User: What chemical problem does a binder face on this bacterial DUF2283 domain-containing protein?

Reply: The site is mostly beta strand, with hydrophobic and aromatic side chains lying among acidic and basic ones. A binder has to cover the greasy parts while giving any charges or backbone groups it buries a partner. Structures and changes in binding alike are computed here, not measured in the lab.

User: The target sequence is: MNISYDKQADAMYIRFQEDKVEKTIKIQEGIIIDINSNGNLLGIELLDVSLKMPLESLSHIGFDFPIEKHKTLTSA

The starting binder, a nanobody, is: QVQLQESGGGLVQPGGSLRLSCAASGRTSGASGMGWFRQAPGKGREFVASISIIRGLIDYTDSVKGRFTISRDNAKNTMYLQMNNLKPEDTATYYCARLTYIAVGNGIPEADHWGQGTQVTVSS

Here is the predicted structure of the unmutated complex.
Amino acid sequence: MNISYDKQADAMYIRFQEDKVEKTIKIQEGIIIDINSNGNLLGIELLDVSLKMPLESLSHIGFDFPIEKHKTLTSA
Amino acid sequence: QVQLQESGGGLVQPGGSLRLSCAASGRTSGASGMGWFRQAPGKGREFVASISIIRGLIDYTDSVKGRFTISRDNAKNTMYLQMNNLKPEDTATYYCARLTYIAVGNGIPEADHWGQGTQVTVSS
Repeated sequence: MNISYDKQADAMYIRFQEDKVEKTIKIQEGIIIDINSNGNLLGIELLDVSLKMPLESLSHIGFDFPIEKHKTLTSA
Repeated sequence: QVQLQESGGGLVQPGGSLRLSCAASGRTSGASGMGWFRQAPGKGREFVASISIIRGLIDYTDSVKGRFTISRDNAKNTMYLQMNNLKPEDTATYYCARLTYIAVGNGIPEADHWGQGTQVTVSS
């Protein structure tokens, strides 16, 4: 999972997986989702992010996984 | 608050090339991307191409695929449209637009700001 923030645009994109975007859906102003041909979620675009949340909350990310495997997921 | 300034239009022969530029200034928040639209005399404004700021999406209307290339310089907040193999039917006023929604599939792009337009004329 990759989270990108563009400070100039005040826009965020949460990418859950890489695939070709088949369709976009506007949920409401400033909240848009991308889906693939199988209907799976690829990402979420948020506009005007600083109006929706404190930007300080982006300085720390917690993962709460109920995962039984030997390792947590680690990605670059 | 948002200003969009197009440049690069002109008169060109069929088969020729032009590169349009759109410089955006002022408030930049609230944009999903930028796009190009065109309007021929006596016709409605039609979508040409769009580019997202952060999603890595580029889209074109079918009639320009393979001939036009949209790109963006993030550092300069400037969008470009490279138009190759121009045809008389490409003659129109080309408008830069700031998009609040970039559609893929069945959606229609939504714009909240427009430039003044730049004329592209393709004739022999």

With each chain numbered sequentially, not by an antibody scheme, how does binder substitution V104P in CDR3 fare?

Reply: It scores above the starting design and becomes the running best. The valine packs against target V21 and T24 and makes backbone hydrogen bonds with T24. Proline, which has no backbone NH, gives up those bonds but keeps V21. Meanwhile binder A103 settles against target T24, and binder R55 gains a hydrogen bond involving the backbone with target R15. The ring may hold the loop in a useful shape.

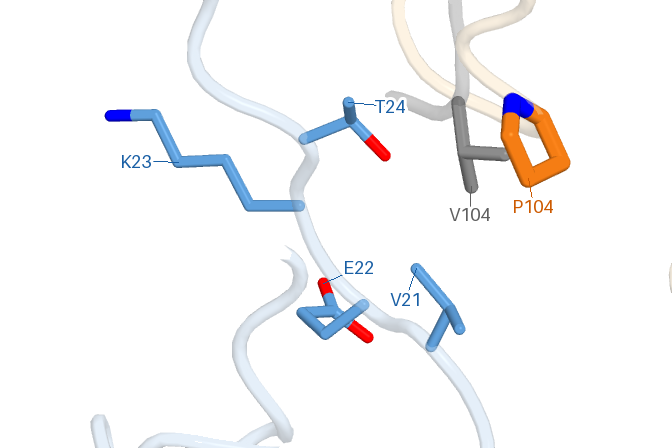
V104P beside target V21, E22, K23 and T24, with the old side chain gray, the new one orange and target residues blue. Only one of the repeated predictions is pictured each time, with dashes for its possible hydrogen bonds; the discussion ignores those that don't recur across predictions.

User: What about N106L, further along CDR3?

Reply: This mutant scores below the running best. The asparagine only grazes target E22, K23 and T24, whereas leucine packs against K23 and T24. The added contact does not help, perhaps because this polar stretch is a poor home for a greasy side chain.

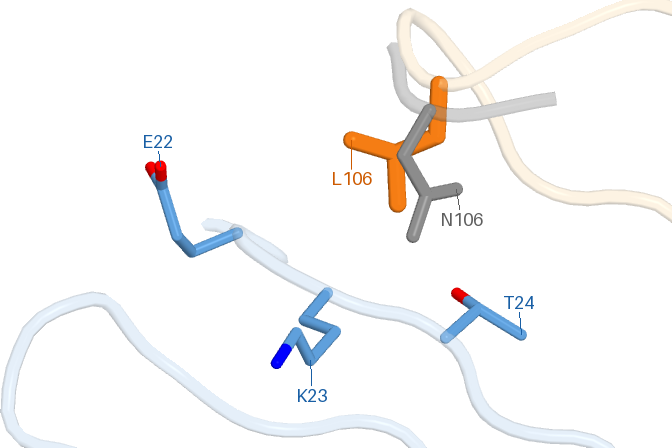
N106L with target E22, K23 and T24.

User: And G30A in CDR1?

Reply: It scores below the running best. The glycine's backbone hydrogen-bonds to target A9 and D48, while alanine merely brushes A9 and D10. Binder T28 also loses its bond to the backbone of target Q8. Even a methyl group seems to disturb this close approach of the two chains.

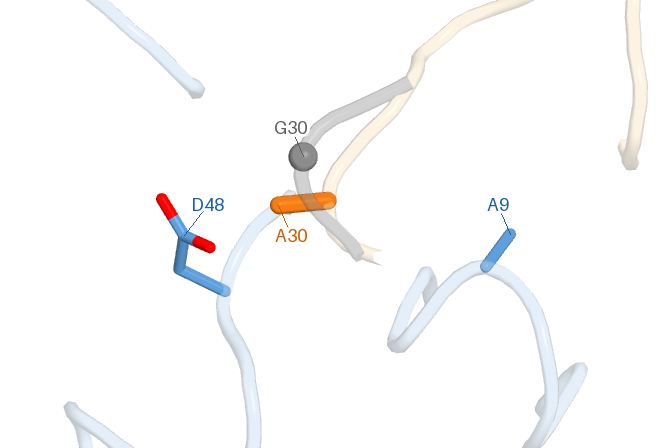
G30A with target A9 and D48.

User: What does T100I do in CDR3?

Reply: It scores about level with the running best and is not kept. Threonine skims target L47, and isoleucine skims L47 and E29, so neither contributes much directly. Binder Y101 loses its contacts with target T24, without an evident cost.

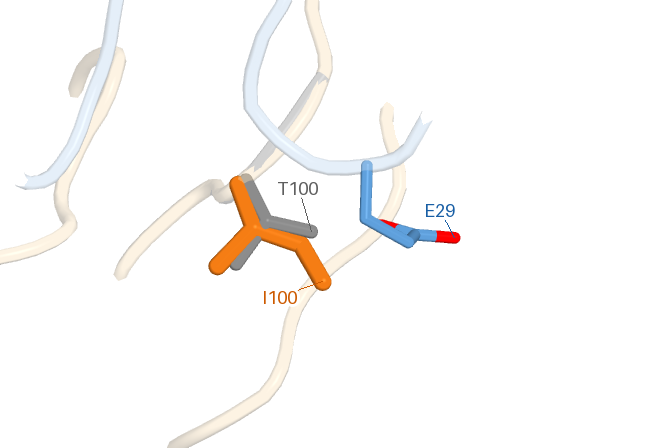
T100I with target E29.

User: How does the CDR3 pair I102L/E110R do?

Reply: The pair scores below the running best. Either residue at 102 hardly reaches target T24. Binder E110 forms a salt bridge with target K26, despite lying near the like charge of E29, and arginine finds no lasting contact. The lost bridge is a plausible cause, but the two substitutions cannot be separated.

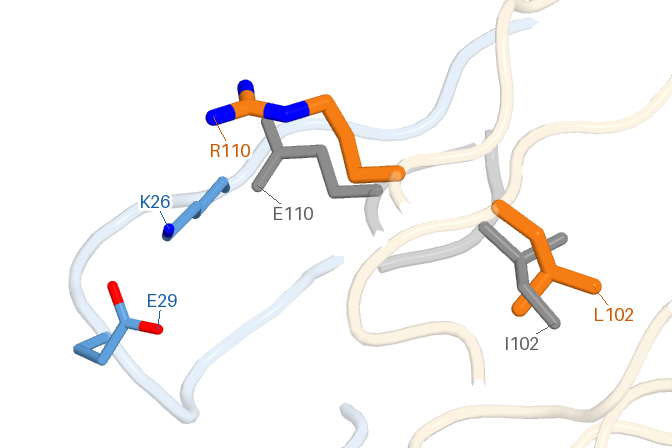
I102L/E110R with target K26 and E29.

User: What happens with T28S in CDR1?

Reply: The score is essentially unchanged, and threonine stays. Both side chains have a hydroxyl, and both rest on target Q8 and hydrogen-bond to its backbone. The methyl looks dispensable, although binder G30 loses its backbone bond with target A9.

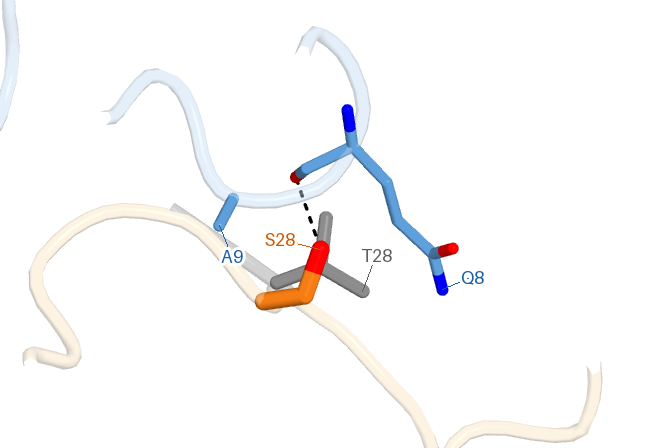
T28S with target Q8 and A9.

User: And I102H, back in CDR3?

Reply: Histidine scores below the running best. Like isoleucine, it scarcely meets target T24, so its own contacts do not explain the drop. The effect may be indirect, since binder I53 loses its packing on target D6 and binder R55 its bond with target R15.

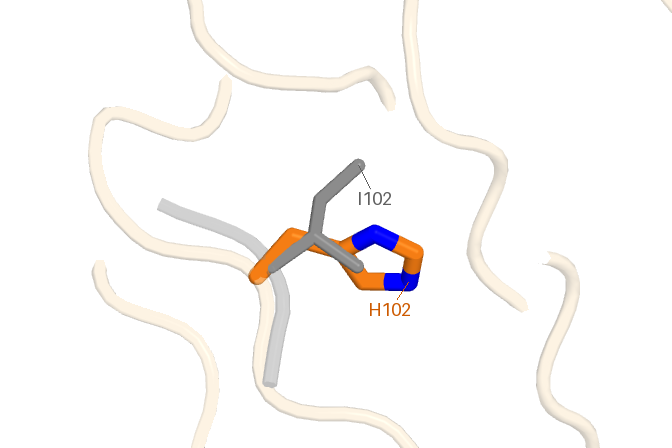
I102H, with no target residue close enough to be drawn.

User: What comes of S32W in CDR1?

Reply: This one scores below the running best. The serine hydrogen-bonds to target E45 and lies against L47. Tryptophan trades both for packing on target T24 and I32, while binder I53 comes away from target D6 and A9. The large ring probably shifts neighbouring loops, as well as removing a partner for the acid.

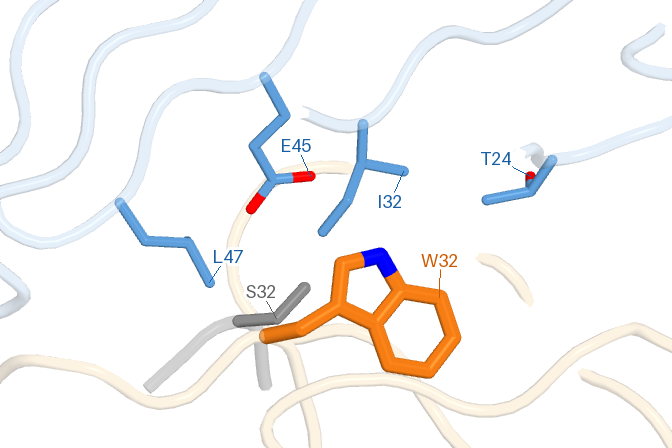
S32W with target T24, I32, E45 and L47.

User: What about S32G/R55S, spanning CDR1 and CDR2?

Reply: It scores far below the running best. Beforehand, binder R55 forms salt bridges with target D34 and E45 and packs on Y13 and I32, while binder S32 also bonds to E45. The mutant cannot be placed reliably on the target, so there are no new contacts to read. Removing both partners of the acidic patch is a likely cause, though neither substitution can be blamed alone.

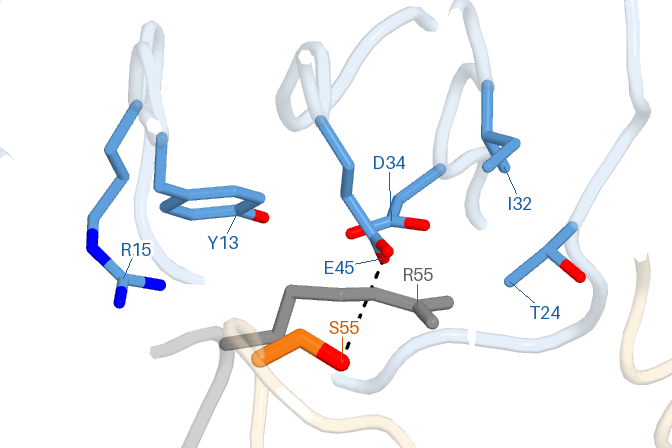
R55S with target Y13, R15, T24, I32, D34 and E45.

User: How does R55K fare by itself?

Reply: Lysine scores above the running best and is carried forward with V104P. It keeps both salt bridges, the packing on target Y13 and the bond with R15. It gives up arginine's contacts with target I32 and T24, and packs against D34. Target T24 now gains hydrogen bonds from binder Y101 and the backbone of I102, plus packing from P104. The slimmer cation may satisfy the acids while leaving CDR3 room to settle.

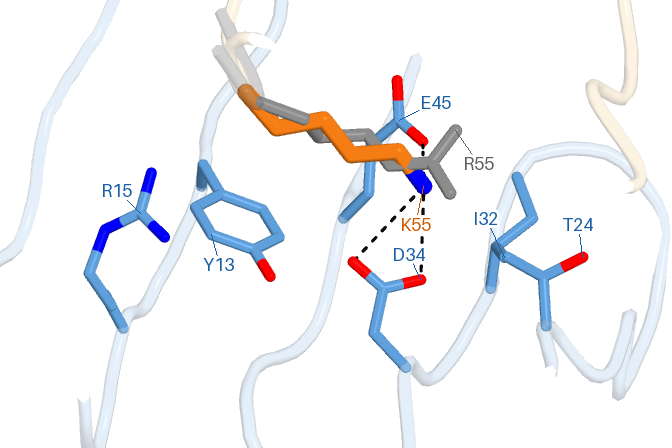
R55K with target Y13, R15, T24, I32, D34 and E45.

User: What about A31I/A111V, in CDR1 and CDR3?

Reply: Together they score above the running best, and both are kept. Binder position 31 only brushes target L47 before and after, and 111 has no stable target contact either way. Binder E110 does gain packing on target K26. The larger side chains might brace the loops, but the contacts say little, and neither substitution can take the credit alone.

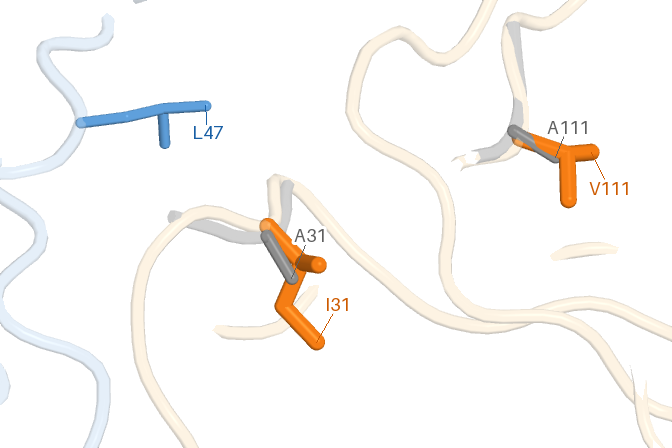
A31I/A111V with target L47.

User: What does G30D do in CDR1?

Reply: It scores far below the running best. Aspartate retains glycine's backbone hydrogen bond to target D48, but presses its own negative charge against that acid. Binder Y101 also loses its side-chain bond to target T24 and its packing on I32. Since alanine fares poorly too, the likely problem is having a side chain here, compounded by repulsion.

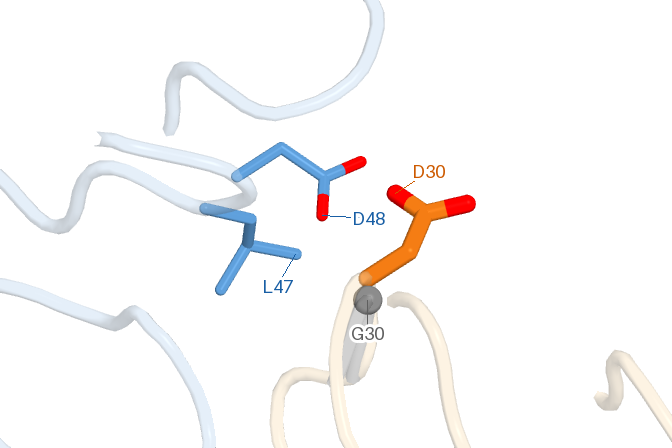
G30D with target L47 and D48.

User: And P104G in CDR3?

Reply: Glycine scores far below the running best. Proline's packing on target T24 is replaced by a backbone hydrogen bond, while binder Y101 and I102 each lose a bond to T24. Proline outscoring both valine and glycine suggests that a constrained loop matters more than a backbone bond from this position.

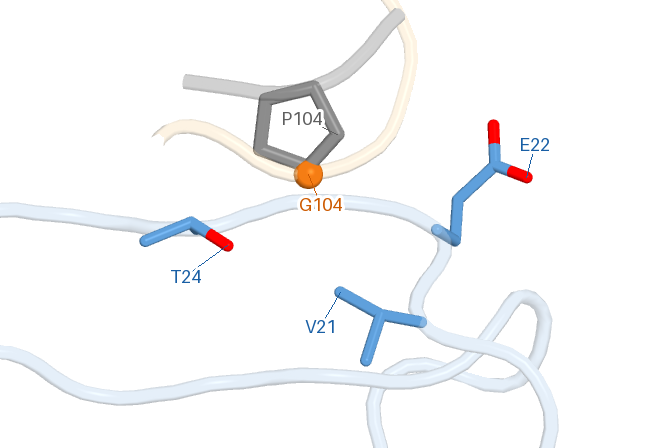
P104G with target V21, E22 and T24.

User: How about I54V in CDR2?

Reply: The mutant scores far below the running best. Isoleucine nestles against target S4, Y5, D6, A11, M12 and Y13. Valine, one carbon smaller, keeps D6, A11 and Y13 but no longer reaches the rest, and binder L57 loses target V21. This niche appears to need the full length of isoleucine.

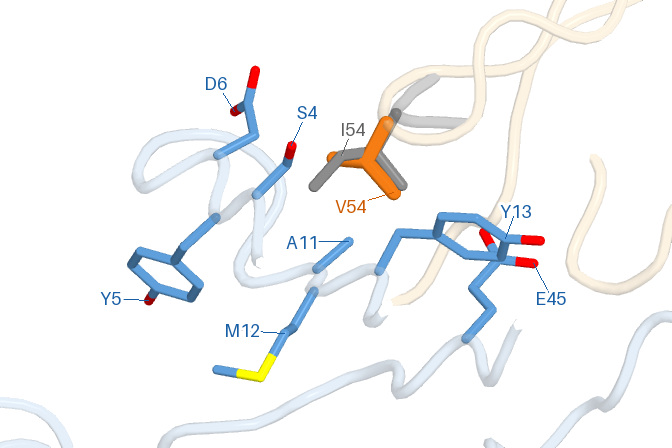
I54V with target S4, Y5, D6, A11, M12, Y13 and E45.

User: What happens with L57P, also in CDR2?

Reply: It too scores far below the running best. Leucine makes a hydrophobic contact with target V21, whereas proline holds no consistent contact. Binder Y101 and I102 also lose hydrogen bonds to target T24. Beyond the missing packing, proline may force an unsuitable backbone shape here.

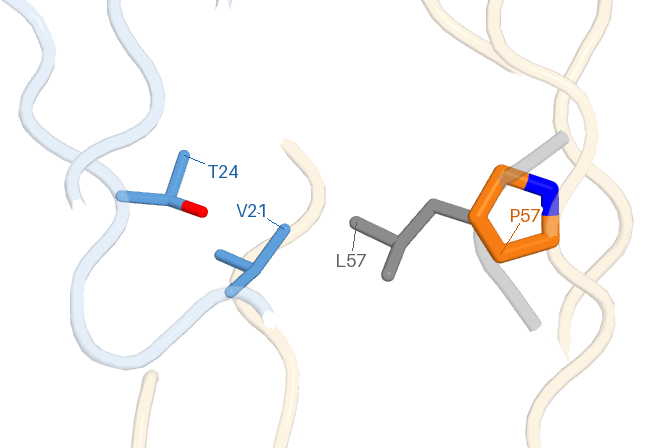
L57P with target V21 and T24.

User: And T100E/P104G in CDR3?

Reply: This combination scores far below the running best. Threonine only skims target I32 and L47, while glutamate gains a salt bridge with K26 but sits near the negative E29. Glycine again swaps packing on target T24 for a backbone bond. P104G alone already causes a large drop, so the new bridge does not rescue it, and the effect of T100E by itself is unknown.

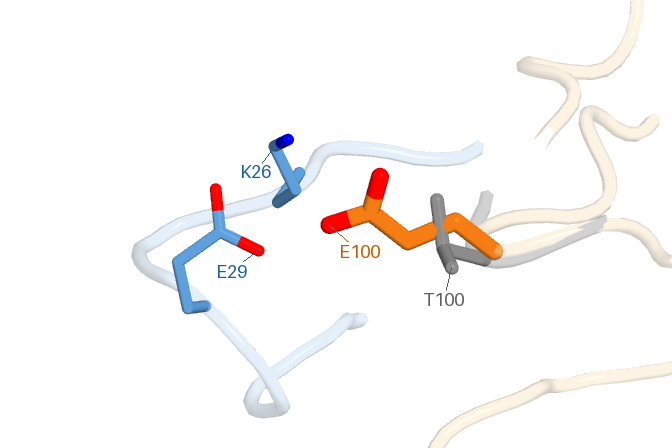
T100E with target K26 and E29.

User: What does I31L do in CDR1?

Reply: Leucine scores below the running best. Both isomers make only glancing contact with target L47, and nothing else changes at the interface. The contacts leave this unexplained, though isoleucine's branching near the backbone may suit the loop better.

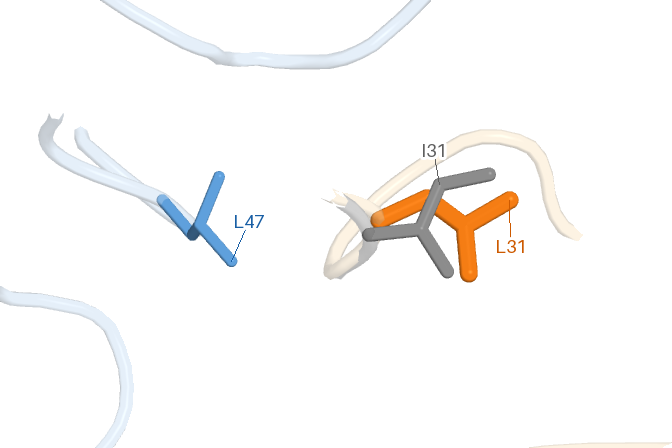
I31L with target L47.

User: How does Y101M in CDR3 fare?

Reply: It scores below the running best. Methionine preserves tyrosine's packing on target T24, K26 and I32, but loses its hydrogen bonds to the side chain and backbone of T24. Binder I102 and P104 lose their hold on T24 too. Hydrophobic bulk alone seems unable to replace a ring with a hydroxyl.

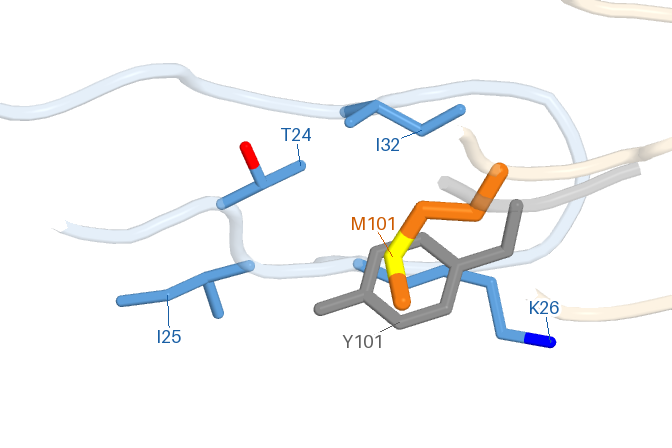
Y101M with target T24, I25, K26 and I32.

User: Which design is best overall?

Reply: The one carrying A31I/R55K/V104P/A111V. It scores far above the starting design, and its predicted interface is moderately confident.

Its sequence is: QVQLQESGGGLVQPGGSLRLSCAASGRTSGISGMGWFRQAPGKGREFVASISIIKGLIDYTDSVKGRFTISRDNAKNTMYLQMNNLKPEDTATYYCARLTYIAPGNGIPEVDHWGQGTQVTVSS

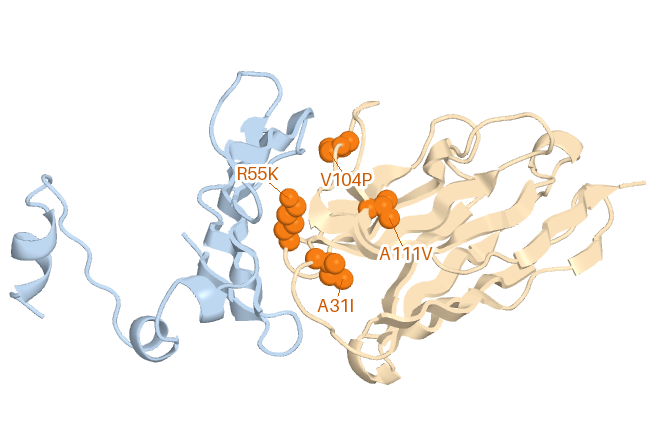
The whole final complex, with the target pale blue, the binder pale orange and side chains that differ from the start as orange spheres.

User: So what does this target want from a binder?

Reply: In CDR2, the predictions favor isoleucine at 54 to fill the niche around target A11 and Y13, lysine at 55 for the acids D34 and E45, and leucine at 57 against V21. In CDR1, they favor glycine at 30 beside target D48 and a small hydrogen-bonding residue at 32 for E45, while either threonine or serine serves at 28. In CDR3, they favor tyrosine at 101 and proline at 104 around target T24, and probably an acid at 110 for K26. Isoleucines at 31 and 102 are preferred for less clear reasons, and valine at 111 is supported only alongside I31.

They disfavor a side chain at binder position 30, especially an acid, along with bulk at 32, a shorter residue at 54, proline at 57, glycine at 104, leucine at 106, and leaving the target's acidic patch without partners.